# Designing a minibinder for the aspartate carbamoyltransferase regulatory chain

An exposed strand edge offers backbone hydrogen bonds, but a partner must also cover the greasy side chains beside it without stranding nearby polar groups away from water. This site on the archaeal aspartate carbamoyltransferase regulatory chain poses that problem to a 67-residue minibinder. All structures and binding outcomes here are computed predictions, and none is measured.

Target sequence: MEEDKLKVRKIESGTVIDHIPAGRALTVLKILGISEGTDATVSLLMNVPSKKYGKKDIVKVESRRLDEKEVDQIALTAPEATINEIRNFEVEKKRDVELPDKVEGIVSCSTPSCITNSGEPVSPTFDVVERSPLKLRCRYCERITRGKEVLEQLRG

Starting binder: MSRSYYRELFRRILRLIEEVLERRSSGANDNDRHIVLHIDFNDSGKPQAEIIVRDPDELYRVKVPFP

Predicted starting complex, target first:
């Protein structure tokens, strides 16, 4: 029997992000960023079996909900992930991440001379022109930023 | 404060996980390696982290040292 399998305890309250493509949990951890003074318990399960991917990653964060900016960053990183909100040790709400039609303030434009990179108070803004594979078009300079570059930016 | 020991904690965790992920067993299939990272807090409120790795041949733990 597999009694000594890797076990991660059930959480009383918080968020479980499931169906992350294997290898991307560390990027999700960075997106969630733990601010100074946060007492959140975090568990990452990496490279576990998945019916959808063969292998997947999972992130569990106790006592925390995600805001919409974090959800958008997760959607850019793991577009088929599910977000499970846990309360009283049960899934209270389950939803798939959904990439909006417009992405603002999350991804920097790859064009160095773009106004959004000039120090002006202009937030980088992109249209989502393709979801799979991911392609973003800058609303200011129209350069295409592709999924690989987006992942590199979110990794830090 | 932004350079707190929480930031040092995550930097060490990321480095150790990258080292575990880069370590390949000769002749082994990396697809079978499972990794669990667990971060919690001791009685003093200081964060602790442990990386648990399951390779095909063994299960081992790596405690992440904190400053």
């Amino acid at each position: 029997m597999e009694e000594d399998k890797l076990k991660v305890r059930k959480i009383e309250s918080g968020t479980v992000i499931d169906h992350i493509p294997a290898g991307r949990a560390l990027t999700v951890l960075k997106i969630l960023g733990i601010s100074e003074g946060t007492d959140a318990t975090v568990s990452l399960l990496m490279n576990v079996p998945s019916k959808k991917y063969g292998k997947k990653d999972i992130v569990k964060v106790e006592s925390r909900r995600l805001d919409e900016k974090e959800v958008d960053q997760i959607a850019l990183t793991a577009p088929e992930a599910t977000i499970n909100e846990i309360r009283n040790f049960e899934v209270e709400k389950k939803r798939d991440v959904e990439l909006p039609d417009k992405v603002e303030g999350i991804v920097s434009c790859s064009t160095p001379s773009c106004i959004t990179n000039s120090g002006e108070p202009v937030s980088p803004t992109f249209d989502v022109v393709e979801r799979s594979p991911l392609k973003l078009r800058c609303r200011y300079c129209e350069r295409i930023t592709r999924g690989k570059e987006v992942l590199e930016q979110l990794r830090g | 404060m932004s350079r707190s020991y929480y930031r040092e904690l995550f930097r060490r965790i990321l480095r150790l996980i990258e080292e575990v992920l880069e370590r390949r067993s000769s002749g082994a299939n990396d697809n079978d390696r499972h990794i669990v990272l667990h971060i919690d807090f001791n009685d003093s409120g200081k964060p602790q982290a442990e990386i648990i790795v399951r390779d095909p041949d063994e299960l081992y733990r790596v405690k992440v040292p904190f400053p």

Target residues are always labelled as such; all others belong to the binder. Each mutant is made from, and compared with, the best design so far.

## Mutant 1: Leu31 and Leu34

Q: What does leucine in place of both Asn31 and His34 do?

A: Predicted binding is improved, and both edits carry forward. Position 31 moves its backbone hydrogen bond from target Asn47 to target Lys55. His34 bonds to the backbone of target Asn47 and rests on target Pro49, whereas Leu34 lies against target Val48, a plausible nonpolar match. His38 and Glu50 also gain contacts around target Lys7. Neither edit can be credited alone.

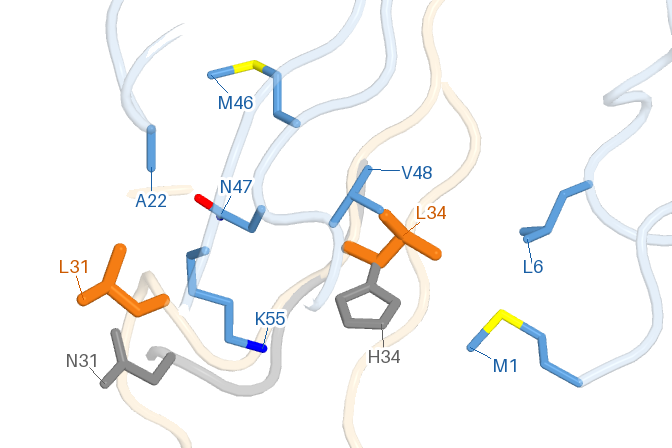
Leucine in place of His34 and Asn31 near target Met46, Asn47, Val48 and Lys55, with old side chains gray, new ones orange and target residues blue. The close-ups each come from a single predicted structure, whose polar contacts are dashed; the discussion ignores those that don't recur across predictions.

## Mutant 2: Ile40 and Tyr41

Q: How does the first strand take isoleucine in place of Asp40 and tyrosine in place of Phe41?

A: The predicted effect is strongly negative, so neither stays. Position 40 loses its faint contact with target Thr41. Tyr41 keeps the ring's packing and adds a hydrogen bond to the backbone of target Thr38. However, His38 lets go of target Leu6 and Lys7, and Glu50 loses its salt bridge to that lysine, which may outweigh the gain.

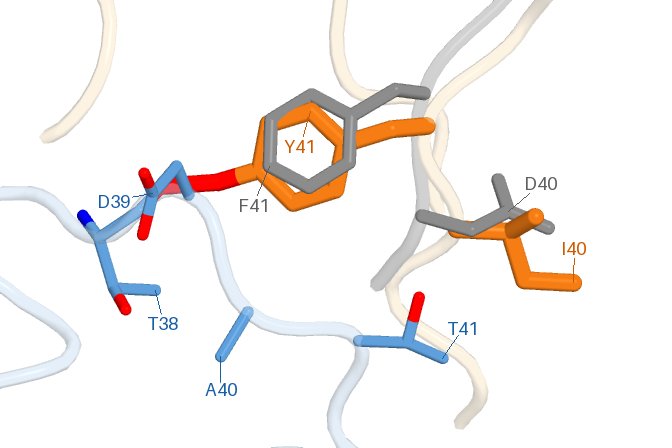
Tyrosine in place of Phe41 and isoleucine in place of Asp40, beside target Thr38 to Thr41.

## Mutant 3: Gln30, Leu36 and Trp37

Q: What follows from glutamine in place of Asp30, leucine in place of Val36 and tryptophan in place of Leu37?

A: Computed binding goes down sharply, and the mutant is dropped. Beforehand, Asp30 bonds to target Asn47, Val36 covers target Leu6 and Val8, and Leu37 pairs backbones with target Leu44. The mutant cannot be placed reliably, so its contacts are unknown. Larger side chains may crowd the paired strands.

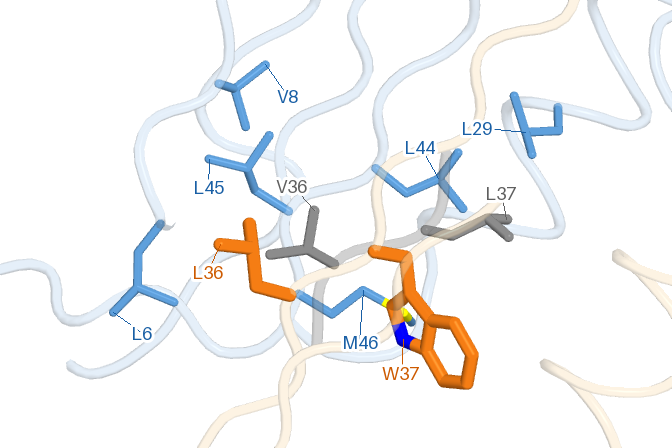
Tryptophan in place of Leu37 and leucine in place of Val36, with target Leu6, Val8, Leu44 and Met46.

## Mutant 4: Phe6, His30 and Thr35

Q: What about phenylalanine in place of Tyr6, histidine in place of Asp30 and threonine in place of Ile35?

A: This set is predicted to be very damaging and is discarded. No trustworthy bound arrangement emerges. Phenylalanine lacks the hydroxyl that Tyr6 offers the backbone of target Thr38, and threonine is a smaller, more polar neighbour for target Met46. Either could matter, as could altering position 30 beside target Asn47.

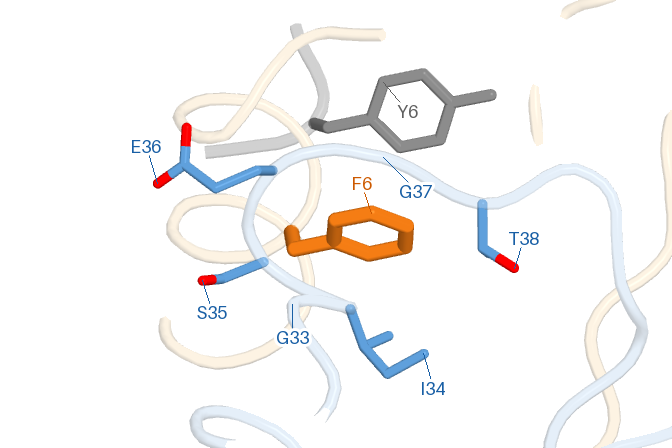
Phenylalanine in place of Tyr6, overlaid on the earlier pose near target Gly33 to Thr38.

## Mutant 5: Leu3, Pro30 and Tyr41

Q: How do leucine in place of Arg3, proline in place of Asp30 and tyrosine in place of Phe41 fare?

A: Together they are expected to enhance affinity, giving a new best design so far. On the helix, Leu3 settles against target Glu36, which arginine only grazes. Pro30 preserves the backbone bond to target Asn47 and may stiffen its loop. Tyr41 bonds to the backbone of target Thr38 as Tyr6 stops doing so. Its presence here suggests that mutant 2's trouble involves Ile40.

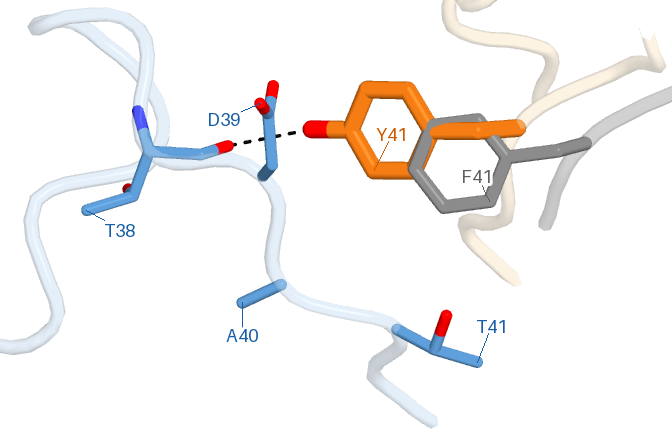
Tyrosine in place of Phe41, beside target Thr38, Asp39, Ala40 and Thr41.

## Mutant 6: Tyr10 and Pro43

Q: What happens with tyrosine in place of Phe10 and proline in place of Asp43?

A: Predicted binding is greatly reduced, and the pair is rejected. Phe10 lies on target Leu29, Lys30 and Ser35, but the binder shifts and Tyr10 meets target Leu26 instead. Loop position 43 gains contact with target Asp39, while Leu3 and Tyr6 lose packing along target Ser35 to Gly37. Either edit could drive the shift.

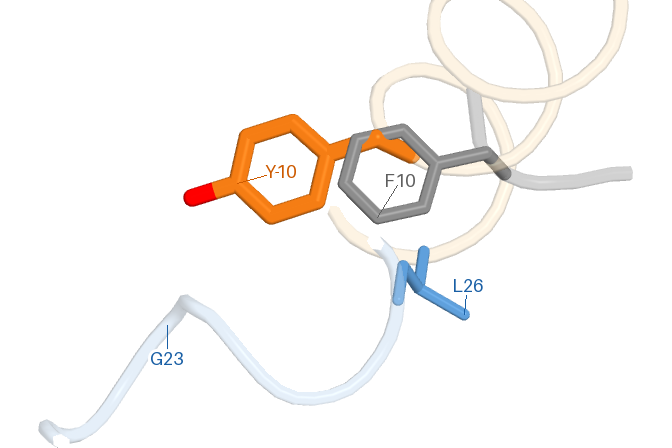
Tyrosine in place of Phe10 near target Gly23 and Leu26, with the old binder overlaid on the new pose.

## Mutant 7: Tyr10, Leu17 and Pro43

Q: And tyrosine in place of Phe10, leucine in place of Ile17 and proline in place of Asp43?

A: Computed binding falls steeply, so nothing is kept. Ile17 normally spans target Leu26 and Met46, but the mutant's placement is too uncertain to show what leucine does. The edits shared with mutant 6 are the natural suspects.

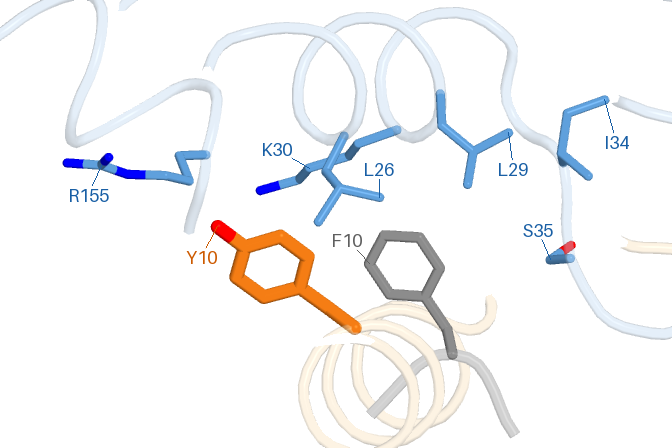
Tyrosine in place of Phe10, with target Leu26, Leu29, Lys30 and Ser35.

## Mutant 8: Phe3, Phe14 and Gly33

Q: What comes of phenylalanine in place of both Leu3 and Leu14, with glycine in place of Arg33?

A: The combination is expected to reduce affinity substantially and is set aside. Phe3 only brushes target Glu36. Phe14 still meets target Leu26, but nearby Phe10 loses target Leu29 and Lys30, perhaps through crowding. Gly33 retains its backbone bond to target Asn47, while Pro30 loses its own, possibly because glycine loosens the loop.

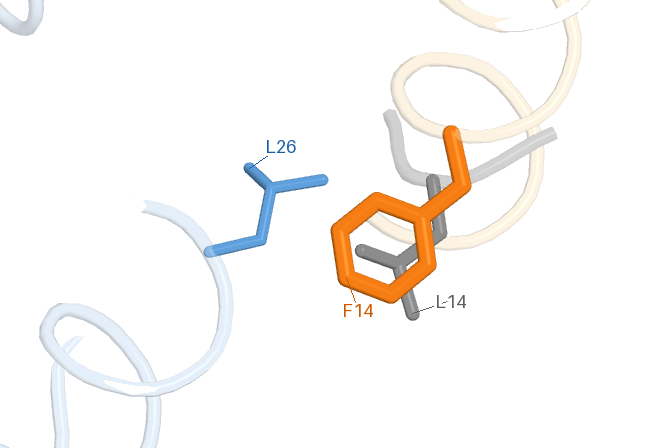
Phenylalanine in place of Leu14, beside target Leu26.

## Mutant 9: Gln3, His41 and Phe61

Q: What is the effect of glutamine in place of Leu3, histidine in place of Tyr41 and phenylalanine in place of Arg61?

A: The predicted effect is negative, and the edits are dropped. Gln3 scarcely reaches target Glu36. His41 keeps the bond to target Thr38 but leaves target Ala40. On the third strand, Phe61 removes a positive charge near target Lys7, yet trades a hydrogen bond to target Lys5 for packing. His38 also loses its bond to target Leu6. A new salt bridge from Arg54 to target Glu3 apparently cannot compensate.

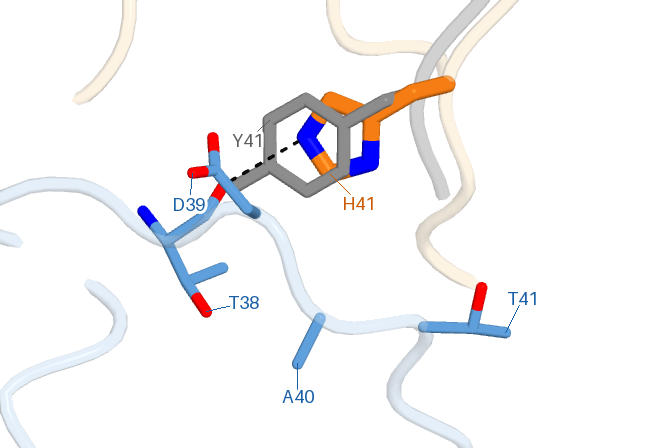
Histidine in place of Tyr41, beside target Thr38 to Thr41.

## Mutant 10: Glu5 and Asn38

Q: How does the binder respond to glutamate in place of Tyr5 and asparagine in place of His38?

A: Predicted binding is much reduced, so both are discarded. Position 5 has no lasting target contact either way. Asn38 keeps the hydrogen bond to target Ser43 but loses histidine's bonds to the backbone of target Leu6 and Lys7, and its packing on that lysine. The smaller amide probably cannot span these segments, though Glu5 may contribute, since helix contacts also slip.

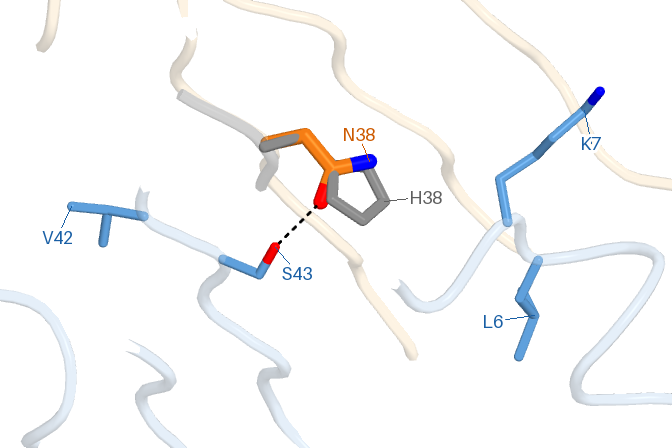
Asparagine in place of His38, with target Leu6, Lys7, Val42 and Ser43.

## Mutant 11: Tyr10 and Thr52

Q: What do tyrosine in place of Phe10 and threonine in place of Ile52 do?

A: They are predicted to be tolerated, with binding about unchanged, and the best design so far stands. Tyr10 keeps the ring's packing and bonds to the backbone of target Leu26 and Arg155. On the second strand, Thr52 retains target Leu6 but loses target Lys7, and His38 releases both. Gains and losses may cancel.

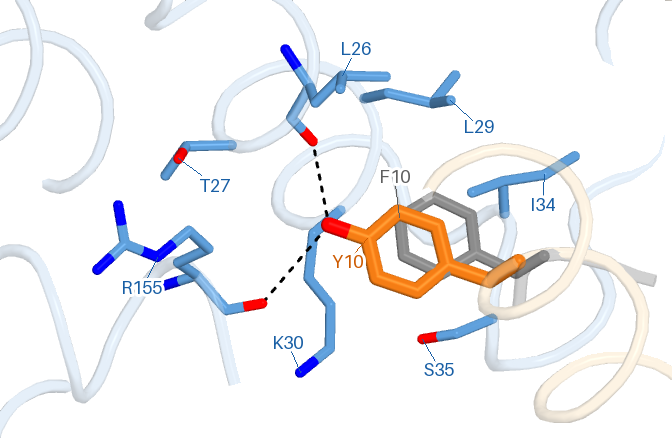
Tyrosine in place of Phe10, among target Leu26, Leu29, Lys30, Ser35 and Arg155.

## Mutant 12: Lys27 and Tyr33

Q: What if the loop carries lysine in place of Gly27 and tyrosine in place of Arg33?

A: Computed binding goes down a long way, and neither is adopted. Position 27 remains without a steady partner, and Tyr33 keeps the backbone bond to target Asn47. Helix contacts move from target Ser35 to Gly37 toward target Leu26 and Lys30. The edited residues' own contacts do not explain this.

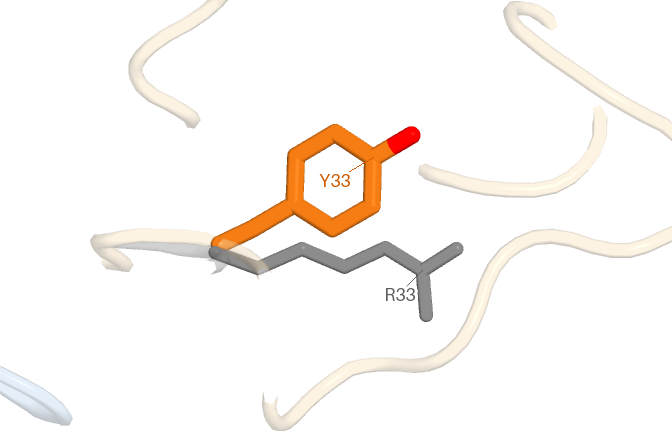
Tyrosine in place of Arg33, with no target residue near enough to draw.

## Mutant 13: Val21 and Pro43

Q: How do valine in place of Leu21 and proline in place of Asp43 fare?

A: The pair is predicted to be severely damaging and is rejected. Leu21 only skims target Asn47, and Asp43 has no stable target contact, yet the mutant finds no dependable pose. Every mutant with Pro43 fares badly, suggesting that proline distorts this loop, although it is never tested alone.

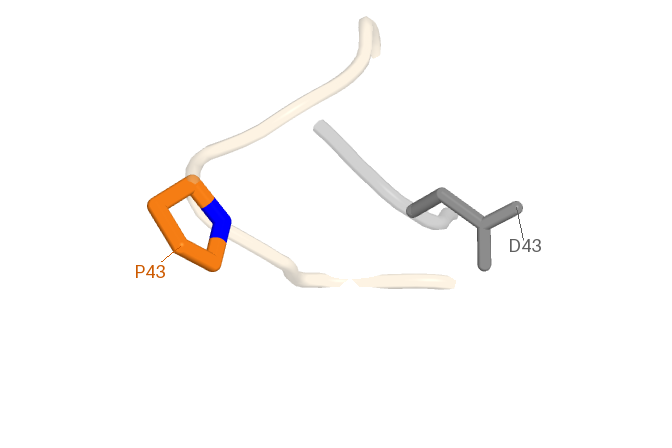
Proline in place of Asp43, overlaid on the earlier pose, with no target residue near enough to draw.

## Mutant 14: Tyr10, Ala44 and Ile62

Q: What results from tyrosine in place of Phe10, alanine in place of Ser44 and isoleucine in place of Val62?

A: Computed binding goes up, and all three carry forward. Tyr10 stays on target Leu29, Lys30 and Ser35 while its hydroxyl bonds to the backbone of target Leu26. Positions 44 and 62 make no persistent target contact before or after, but might help the fold. The new bond is a plausible contributor, without being isolated.

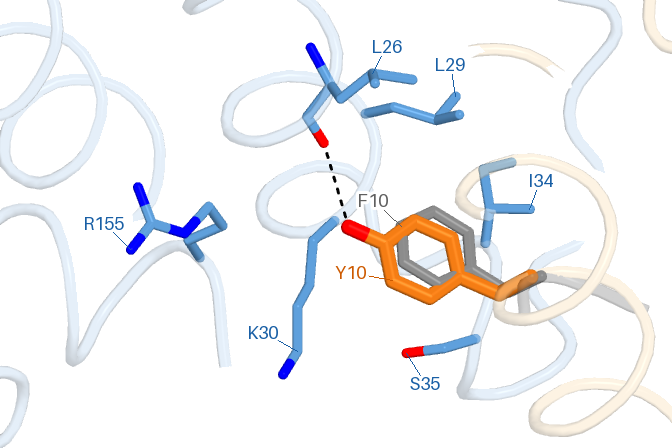
Tyrosine in place of Phe10, among target Leu26, Leu29, Lys30 and Ser35.

## Mutant 15: Lys7, Arg60 and Asn67

Q: What about lysine in place of Arg7, arginine in place of Tyr60 and asparagine in place of Pro67?

A: These are expected to reduce affinity greatly and are not kept. Lys7 loses arginine's contact with target Ser35 despite having the same charge. The binder shifts, taking Tyr6 toward target Leu26, Leu29 and Lys30. Positions 60 and 67 engage the target in neither design, so any effect of theirs is probably indirect.

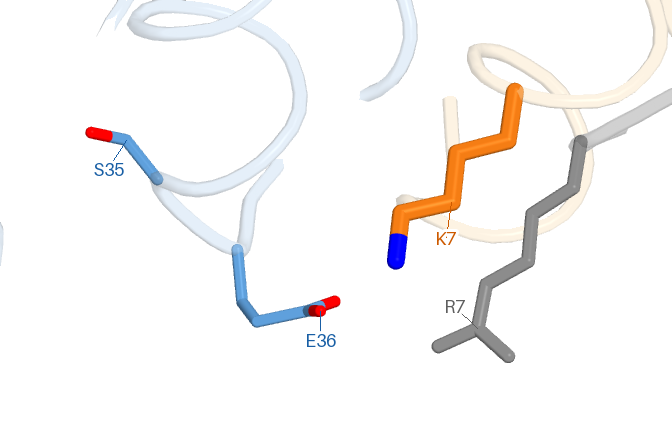
Lysine in place of Arg7, beside target Ser35 and Glu36.

## Mutant 16: Glu23 and Ile40

Q: What happens with glutamate in place of Arg23 and isoleucine in place of Asp40?

A: The predicted effect is large and negative, so both are dropped. Before and after, position 23 lacks a steady contact and position 40 just grazes target Thr41, which explains little. Elsewhere, the helix loses packing along target Ser35 to Gly37. Ile40 also appears in mutant 2, making it a suspect.

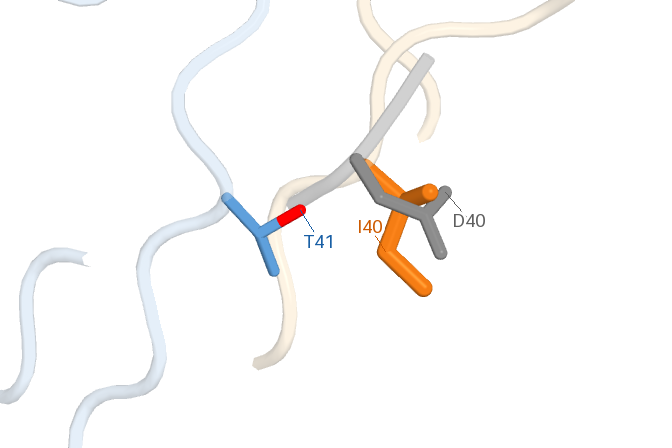
Isoleucine in place of Asp40, beside target Thr41.

## The resulting design

Mutant 14 is the overall best, with predicted binding far better than at the start and a confidently modelled interface. It carries Leu3, Tyr10, Pro30, Leu31, Leu34, Tyr41, Ala44 and Ile62.

Final binder: MSLSYYRELYRRILRLIEEVLERRSSGANPLDRLIVLHIDYNDAGKPQAEIIVRDPDELYRIKVPFP

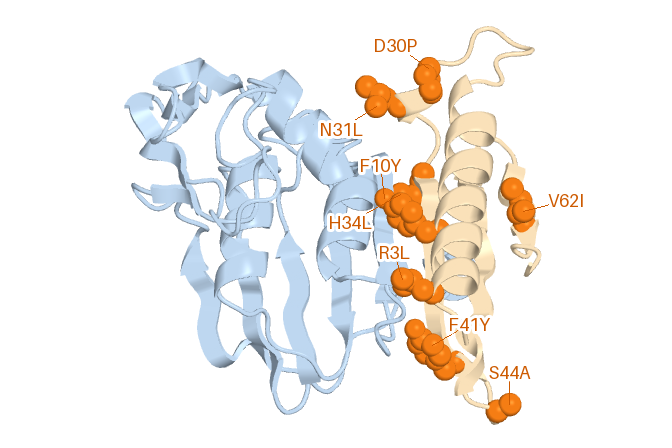
The whole final complex, with the target pale blue, the binder pale orange and side chains that differ from the start as orange spheres.

## What this target wants from a binder

The predictions favor a strand whose aliphatic Ile35, Leu37 and Ile39 pair backbones with target Met46, Leu44 and Val42. Nonpolar Leu34 and Val36 cover neighbouring side chains. His38 links target Ser43 to target Leu6 and Lys7, with Ile52 and the acidic Glu50 alongside.

On the helix, they favor leucine at 3, Tyr6 and Arg7 along target Ser35 to Gly37, and aliphatic residues at 14 and 17 over target Leu26. Tyrosine suits positions 10 and 41, where the ring packs and the hydroxyl reaches the target's backbone.

They disfavor proline at 43 and isoleucine at 40 most consistently. Extra bulk at 14, 36 or 37, threonine at 35, asparagine at 38 and replacements for Arg7 or Arg33 also accompany large predicted losses. Because every mutant combines edits, each single-position preference remains an inference.